The surface that the binder covered, on a DNA-packaging protein from Bacillota, was made of helices and the loops adjoining them. It mixed aromatic and aliphatic side chains, which offer area for hydrophobic packing, with acidic and other polar groups, which need hydrogen-bonding partners once shielded from water.

The target sequence was: MPILDDIKIALRISNTAFDTEINDLIAAARADLKLSGILESKVNDDTDPLIKRAITVYVKAHFGWNNPDSEKLQQSYEMLKRHLALSQEYTKAVE

The binder, a nanobody (VHH), started as: QVQLVETGGGLVQPGGSLRLSCTASGFTFGFLRMNWVRQAPGKGLEWLSGIYWHLGLTYYADSVKGRFTISRDNAKNTLYLQMNSLQPDDTAVYFCARGLATPGIIRPDYWGQGTQVTVSS

Predicted complex (target, then binder):
């Protein structure tokens, strides 16, 4: 719920017409981060600013059909994902 | 140059089926959203279905959910709409459209010329 609202602000959307597809894109982003080796607990942590940023950039890249920056946003997402996947904080369980 | 060409329309009896095709050329389908939209005689545009081409995520208007199926064939650069259980209210010109279209907001950047579907006994 909070991450949906934050992403809608980043997309400059104030209605609910797109909520279902934005939530689907959020879920796709979390799944892609997890496939890259990021812990499930981290990909679901909406309070983590880097995770929130990664999801937001992913959604902006995919949602913006008329967005001239979509390829740059996808590249930014991939770089951030690679950075997170190399970090022990995001890939190693804390005991 | 971007082109969208719809085919497969025609006259069909109530309860019948049609498959519409939309062949695209002149662009890469990367992150694109593709849609089917129709316009009944004397009516406004109605969004029917959409697909995120690269992710395969599909969406449907309530009026067609369960009866219509959107799909794609990437090798043929072709979008499809399988329409089952057709009724007279489905009579319209059907367009495939690239870009932004959802219930309430229909602003695609490219349209085909449309194909007529007529459901009548």
């Amino acid at each position: 719920m909070p991450i949906l609202d934050d992403i809608k602000i980043a997309l400059r959307i104030s209605n609910t017409a797109f909520d279902t597809e934005i939530n689907d894109l959020i879920a796709a982003a979390r799944a892609d981060l997890k496939l890259s080796g990021i812990l499930e607990s981290k990909v679901n942590d909406d309070t983590d600013p880097l995770i929130k940023r990664a999801i937001t950039v992913y959604v902006k890249a995919h949602f913006g059909w008329n967005n001239p920056d979509s390829e740059k946003l996808q590249q930014s997402y991939e770089m951030l994902k690679r950075h997170l996947a190399l970090s022990q904080e995001y890939t190693k369980a804390v005991e | 140059q971007v082109q969208l060409v719809e085919t497969g329309g025609g006259l069909v009896q109530p309860g019948g089926s049609l498959r519409l095709s939309c062949t695209a050329s002149g662009f890469t389908f990367g992150f694109l959203r593709m849609n089917w939209v129709r316009q009944a005689p004397g009516k406004g545009l109605e969004w029917l279905s959409g697909i995120y081409w690269h992710l395969g995520l599909t969406y449907y208007a309530d009026s067609v959910k369960g009866r219509f199926t959107i799909s794609r064939d990437n090798a043929k650069n072709t979008l499809y709409l399988q329409m089952n259980s057709l009724q007279p209210d489905d009579t319209a010109v059907y367009f495939c459209a690239r870009g932004l279209a959802t219930p309430g907001i229909i602003r695609p950047d490219y349209w085909g010329q449309g194909t007529q579907v007529t459901v009548s006994s």

Residues were numbered sequentially along each chain, not by an antibody scheme, and all mutations lay in the binder's three complementarity-determining regions, CDR1 to CDR3. Each variant was made from and compared with the current lead, initially the starting design. All structures and outcomes were computed, and none was measured in an experiment.

With Y52A/L55I/L100F, predicted binding came out weaker than for the current lead. The variant removed an aromatic ring and shifted a side-chain branch in CDR2, while adding a ring in CDR3. Neither it nor the starting design could be placed on the target with confidence, so no particular contact could explain the loss.

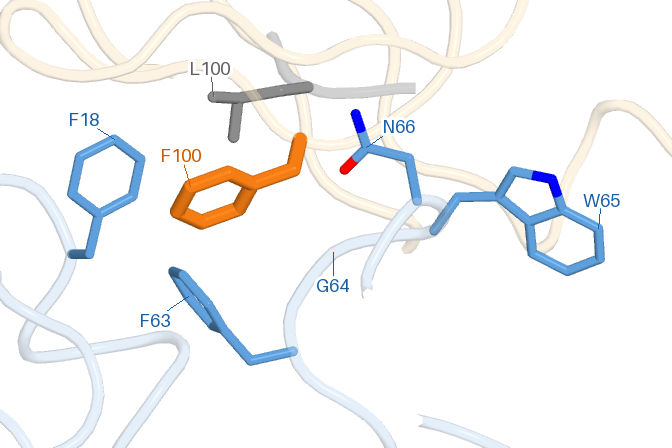
The L100F site near target Phe18, Phe63 and Trp65, with the old side chain in gray, the new one in orange and target residues in blue. Throughout, dashed lines are the polar contacts of just the one model drawn; a bond that most other predictions lack is treated as absent in the text.

Had L32M/Y59W/T102V been adopted, the target was predicted to be held more weakly. CDR1 received a more flexible side chain and CDR2 a larger ring, and CDR3 exchanged a hydroxyl for a methyl group. The binding geometry remained uncertain, and the three effects could not be separated.

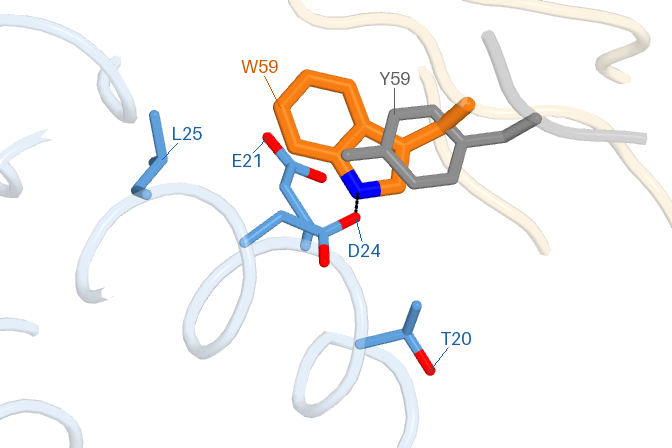
The Y59W site with target Glu21, Asp24 and Leu25.

Computed against the current lead, R33W/L100D/T102L was negative for binding. It replaced a positive charge in CDR1 with a bulky indole, and in CDR3 it made a hydrophobic position acidic and a polar one hydrophobic. Any of these changes could have been responsible.

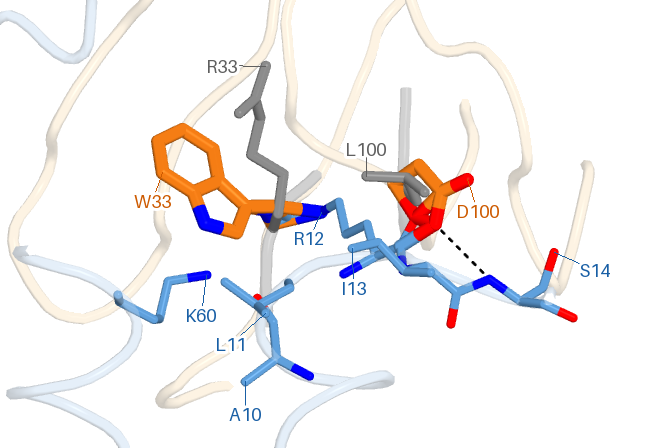
L100D and R33W near target Arg12, Ile13 and Lys60, with the earlier binder superimposed on the variant's pose.

With L100F alone, predicted binding came out about equal to that of the current lead, and the mutation was not kept. No dependable contacts were available, but the comparison suggested that the loss with Y52A/L55I/L100F had involved its CDR2 mutations.

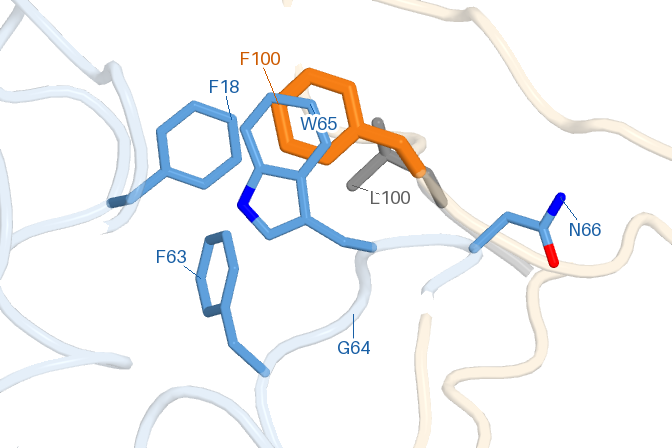
L100F beside target Phe18, Phe63 and Trp65.

Adopting L55Q was expected to loosen the hold on the target. Glutamine put a polar amide in place of a hydrocarbon branch in CDR2. The position may have preferred a nonpolar side chain, although the modelled complex was too uncertain to show why.

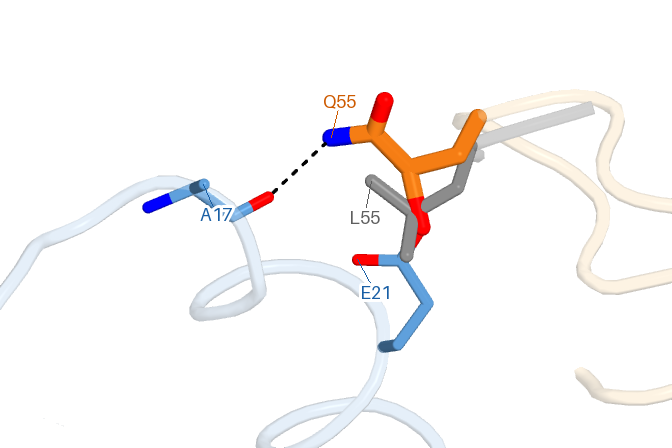
L55Q near target Ala17 and Glu21, with the earlier binder overlaid on the new pose.

The computed effect of F31L/R33H/Y59K on binding was negative relative to the current lead. Two CDR1 side chains became smaller, one also losing most of its charge, and a CDR2 tyrosine gave way to a flexible cation. Without a credible arrangement of the two chains, the cause stayed open.

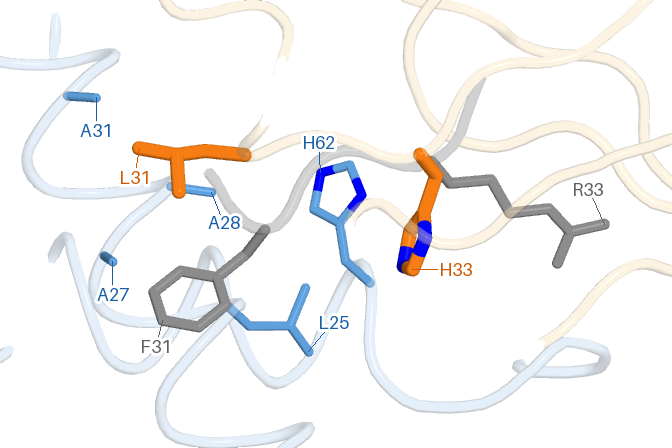
F31L and R33H near target Leu25, Ala28 and His62, with the earlier binder overlaid.

With Y59K/P103E/R107W, modelled binding came out weaker than for the current lead. Besides placing lysine in CDR2, this variant replaced a rigid proline with an acid and an arginine with an aromatic residue in CDR3. Y59K had now appeared in two poorer variants, but never in isolation.

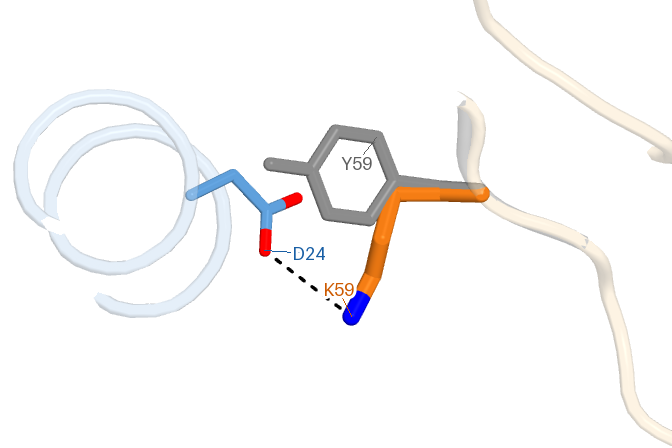
Y59K near target Asp24, with the earlier binder overlaid.

Had Y59I been adopted, the predicted grip on the target would have weakened. This single mutation showed that isoleucine was not an equivalent replacement for binder Tyr59. The ring, the hydroxyl or both probably mattered, though no partner could yet be assigned.

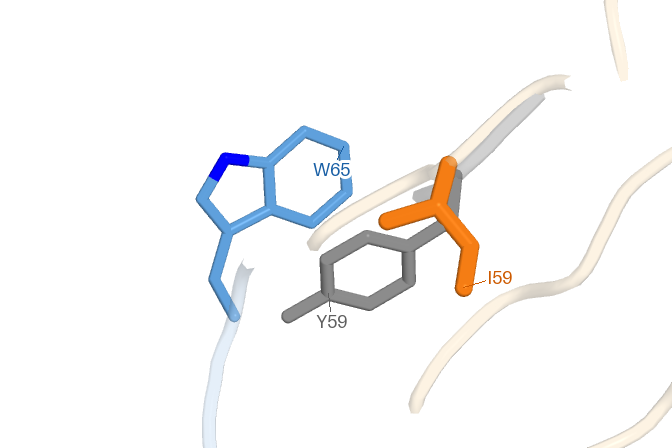
Y59I near target Trp65, with the earlier binder overlaid.

Compared with the current lead, Y52N was computed to be unfavorable for binding. Asparagine can form hydrogen bonds, but it lacks the reach and broad face of tyrosine. A need for those features in CDR2 was plausible on chemical grounds, with no trustworthy structure to confirm it.

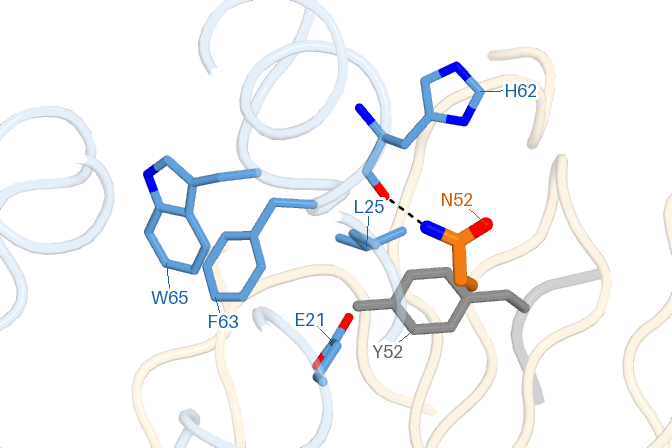
Y52N among target Glu21, Leu25, His62 and Phe63.

With Y52K/Y59V/T102I, predicted binding fell below that of the current lead. Two CDR2 tyrosines were removed, along with a CDR3 hydroxyl. The binder's placement was again unresolved, but the result agreed with the losses seen when each tyrosine was replaced singly.

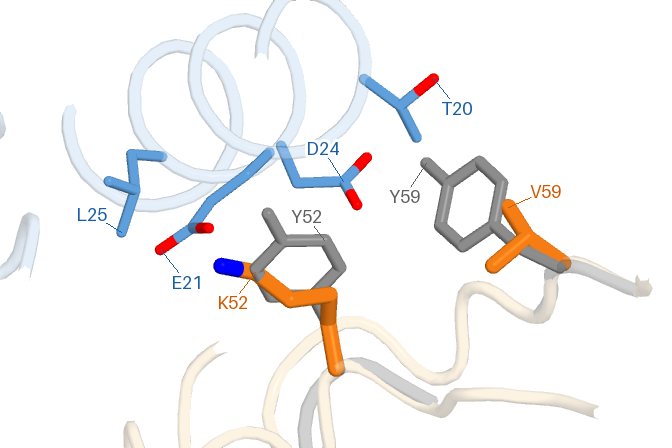
Y52K and Y59V near target Glu21, Asp24 and Leu25, with the earlier binder overlaid.

A binder carrying F31T was expected to hold the target more weakly. A small polar side chain took the place of a phenyl ring in CDR1. The loss suggested that the ring supplied useful packing surface, although its contacts could not be established.

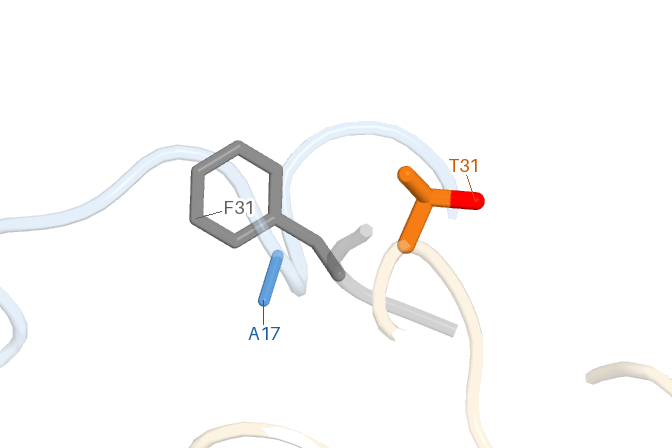
F31T near target Ala17, with the earlier binder overlaid.

Computed against the current lead, Y52L/L100Y/T102S was detrimental to binding. It lost a phenol ring in CDR2, gained one in CDR3 and trimmed a nearby threonine to serine. Removal of binder Tyr52 was a reasonable suspect, although the other mutations could have contributed.

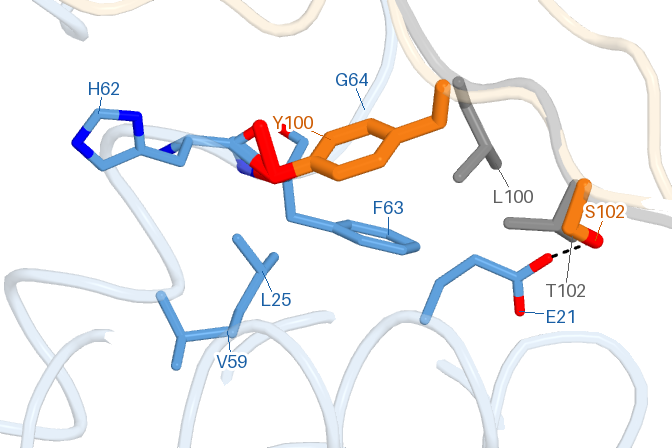
L100Y and T102S near target Glu21, Leu25, His62 and Phe63, with the earlier binder overlaid.

With I105S, predicted binding came out weaker than for the current lead. Serine removed most of the nonpolar surface at this CDR3 position. That surface might have served either the interface or the loop's own shape, and the uncertain model could not distinguish the two.

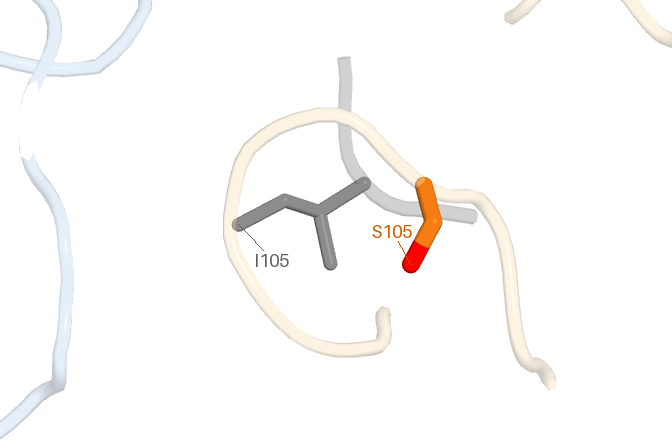
I105S with the earlier binder overlaid and no target residue near enough to be drawn.

With L32G adopted, the target was predicted to be held more tightly, and this variant became the current lead. The binder now took up a well-defined position, in which its Gly32 lightly brushed target His62 and Gly64. Such slight contact suggested that the benefit came from removing an obstacle. Glycine has no side chain and allows unusual backbone angles, either of which could have let CDR1 settle closer to the target.

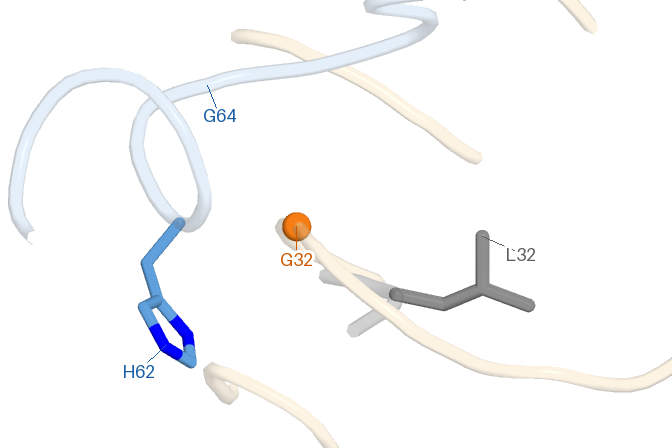
L32G beside target His62 and Gly64.

Computed against this new lead, L100Y was strongly negative for binding. Binder Leu100 had nestled against target Phe18, Phe63 and Trp65, an aromatic cluster well suited to a nonpolar side chain. With tyrosine there, the complex could no longer be modelled reliably. The longer side chain may have crowded the cluster or buried a hydroxyl without a partner. The neutral result for L100F hinted at the hydroxyl, but it came from a background with no settled geometry.

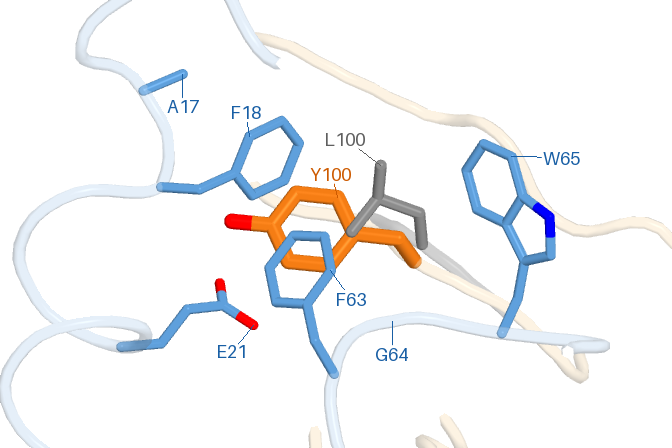
L100Y among target Phe18, Phe63 and Trp65, with the variant superimposed on the earlier design's pose.

With F31E, predicted binding came out far weaker than for the current lead. The ring of binder Phe31 had rested against target His62, Ser70, Glu71 and Gln74, whereas the variant had no dependable placement. Glutamate probably gave up that packing while bringing a negative charge close to target Glu71. Together with F31T, the result argued for a large nonpolar side chain here.

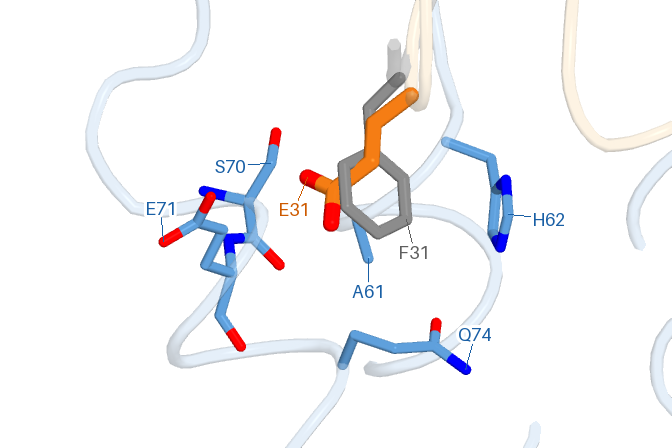
F31E near target His62, Ser70, Glu71 and Gln74, with the variant superimposed on the earlier design's pose.

Adopting P103R/R107Y/D109A was expected to tighten the hold on the target, and all three CDR3 mutations were carried forward. Binder Arg107 had lain against target Trp65, while Pro103 and Asp109 had made no persistent contact. Afterward, Tyr107 had no steady partner, Ala109 packed against target Trp65, and Arg103 only grazed target Ala17. A methyl group is easier to bury against an indole than a carboxylate is, which may have helped.

The interface also shifted elsewhere. Binder His54 gained contact with target His62, and binder Thr102 and Ile105 with target Ala17, while binder Phe31 lost touch with target Glu71. The improvement could have arisen from this broader adjustment and could not be credited to any one mutation.

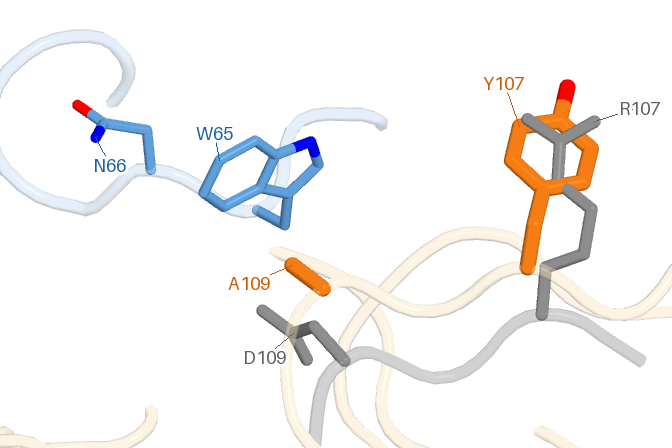
D109A and R107Y near target Trp65 and Asn66.

Computed against the current lead, R33K was strongly positive for binding, and it was kept. Binder Arg33 had formed a salt bridge with target Glu21, and Lys33 formed one too, so the contacts alone did not explain the large gain. Lysine's compact ammonium group may have fitted beside the acid more easily than arginine's broad guanidinium group.

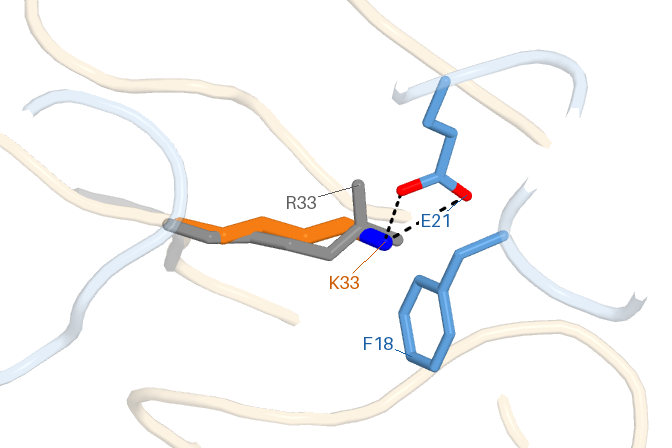
R33K beside target Phe18 and Glu21.

With G99K, predicted binding came out far weaker than for the current lead. Binder Gly99 had just skimmed target Trp65, and with lysine in its place the binding geometry became uncertain. There was probably no room for a long charged side chain, or CDR3 needed the backbone freedom of glycine. A position with little contact could evidently still be sensitive to mutation.

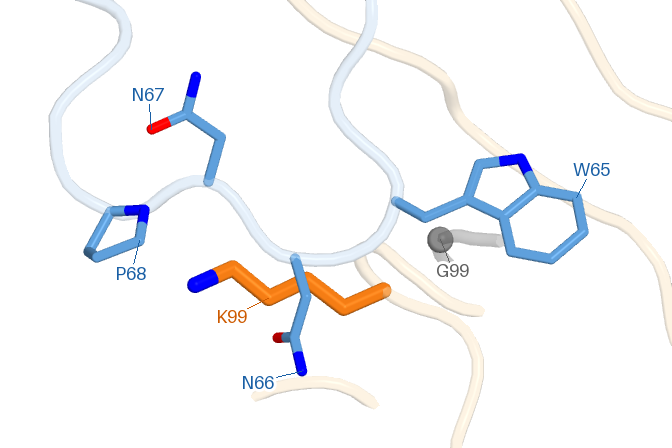
G99K near target Trp65, Asn66 and Asn67, with the variant superimposed on the earlier design's pose.

The best design overall carried L32G/R33K/P103R/R107Y/D109A. It was predicted to bind far better than the starting design, and its interface was modelled with confidence.

Its sequence was: QVQLVETGGGLVQPGGSLRLSCTASGFTFGFGKMNWVRQAPGKGLEWLSGIYWHLGLTYYADSVKGRFTISRDNAKNTLYLQMNSLQPDDTAVYFCARGLATRGIIYPAYWGQGTQVTVSS

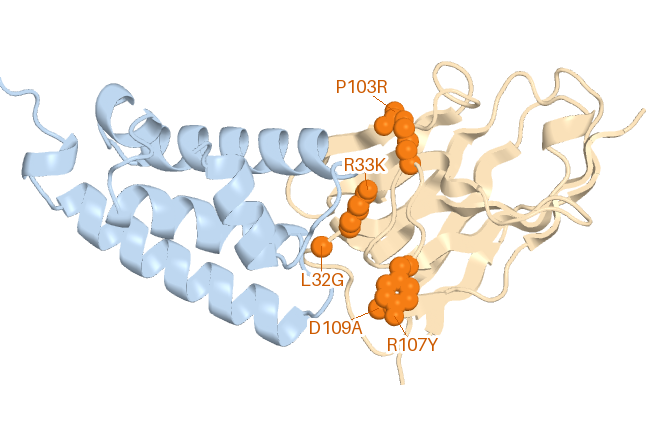
The whole final complex, with the target in pale blue, the binder in pale orange and the side chains that differ from the start as orange spheres.

The predictions favored a binder that matched three neighboring parts of this target. At the acidic helix, they favored a cation and hydrogen-bonding side chains. Binder Lys33, much preferred to arginine, paired with target Glu21, which also formed hydrogen bonds with binder Tyr52 and Thr102. Tyr52 additionally packed against target Leu25 and Phe63, while binder Tyr59 hydrogen-bonded to target Asp24, with binder Leu57 lying against the same residue. Every variant that replaced either tyrosine fared worse, though all were made in the starting background.

Around target His62, the predictions favored close backbone approach surrounded by packing. Binder Gly32 made a main-chain hydrogen bond with the backbone of His62, and binder Phe31, His54 and Leu55 all rested against that residue.

At the aromatic cluster, they favored mostly nonpolar side chains of fitting size. Binder Leu100 met target Phe18 and Phe63, binder Ile105 met target Ala17 and Phe18, and binder Arg98, Ala109 and Tyr110 covered target Trp65. Hydrogen bonds from Arg98 and the backbone of binder Thr28 to target Asn67 completed this edge, although neither binder position was varied. The changes that the predictions disfavored were bulky side chains at binder positions 32 and 99, tyrosine at 100, polar replacements at 31, 55 and 105, and loss of the tyrosines at 52 and 59.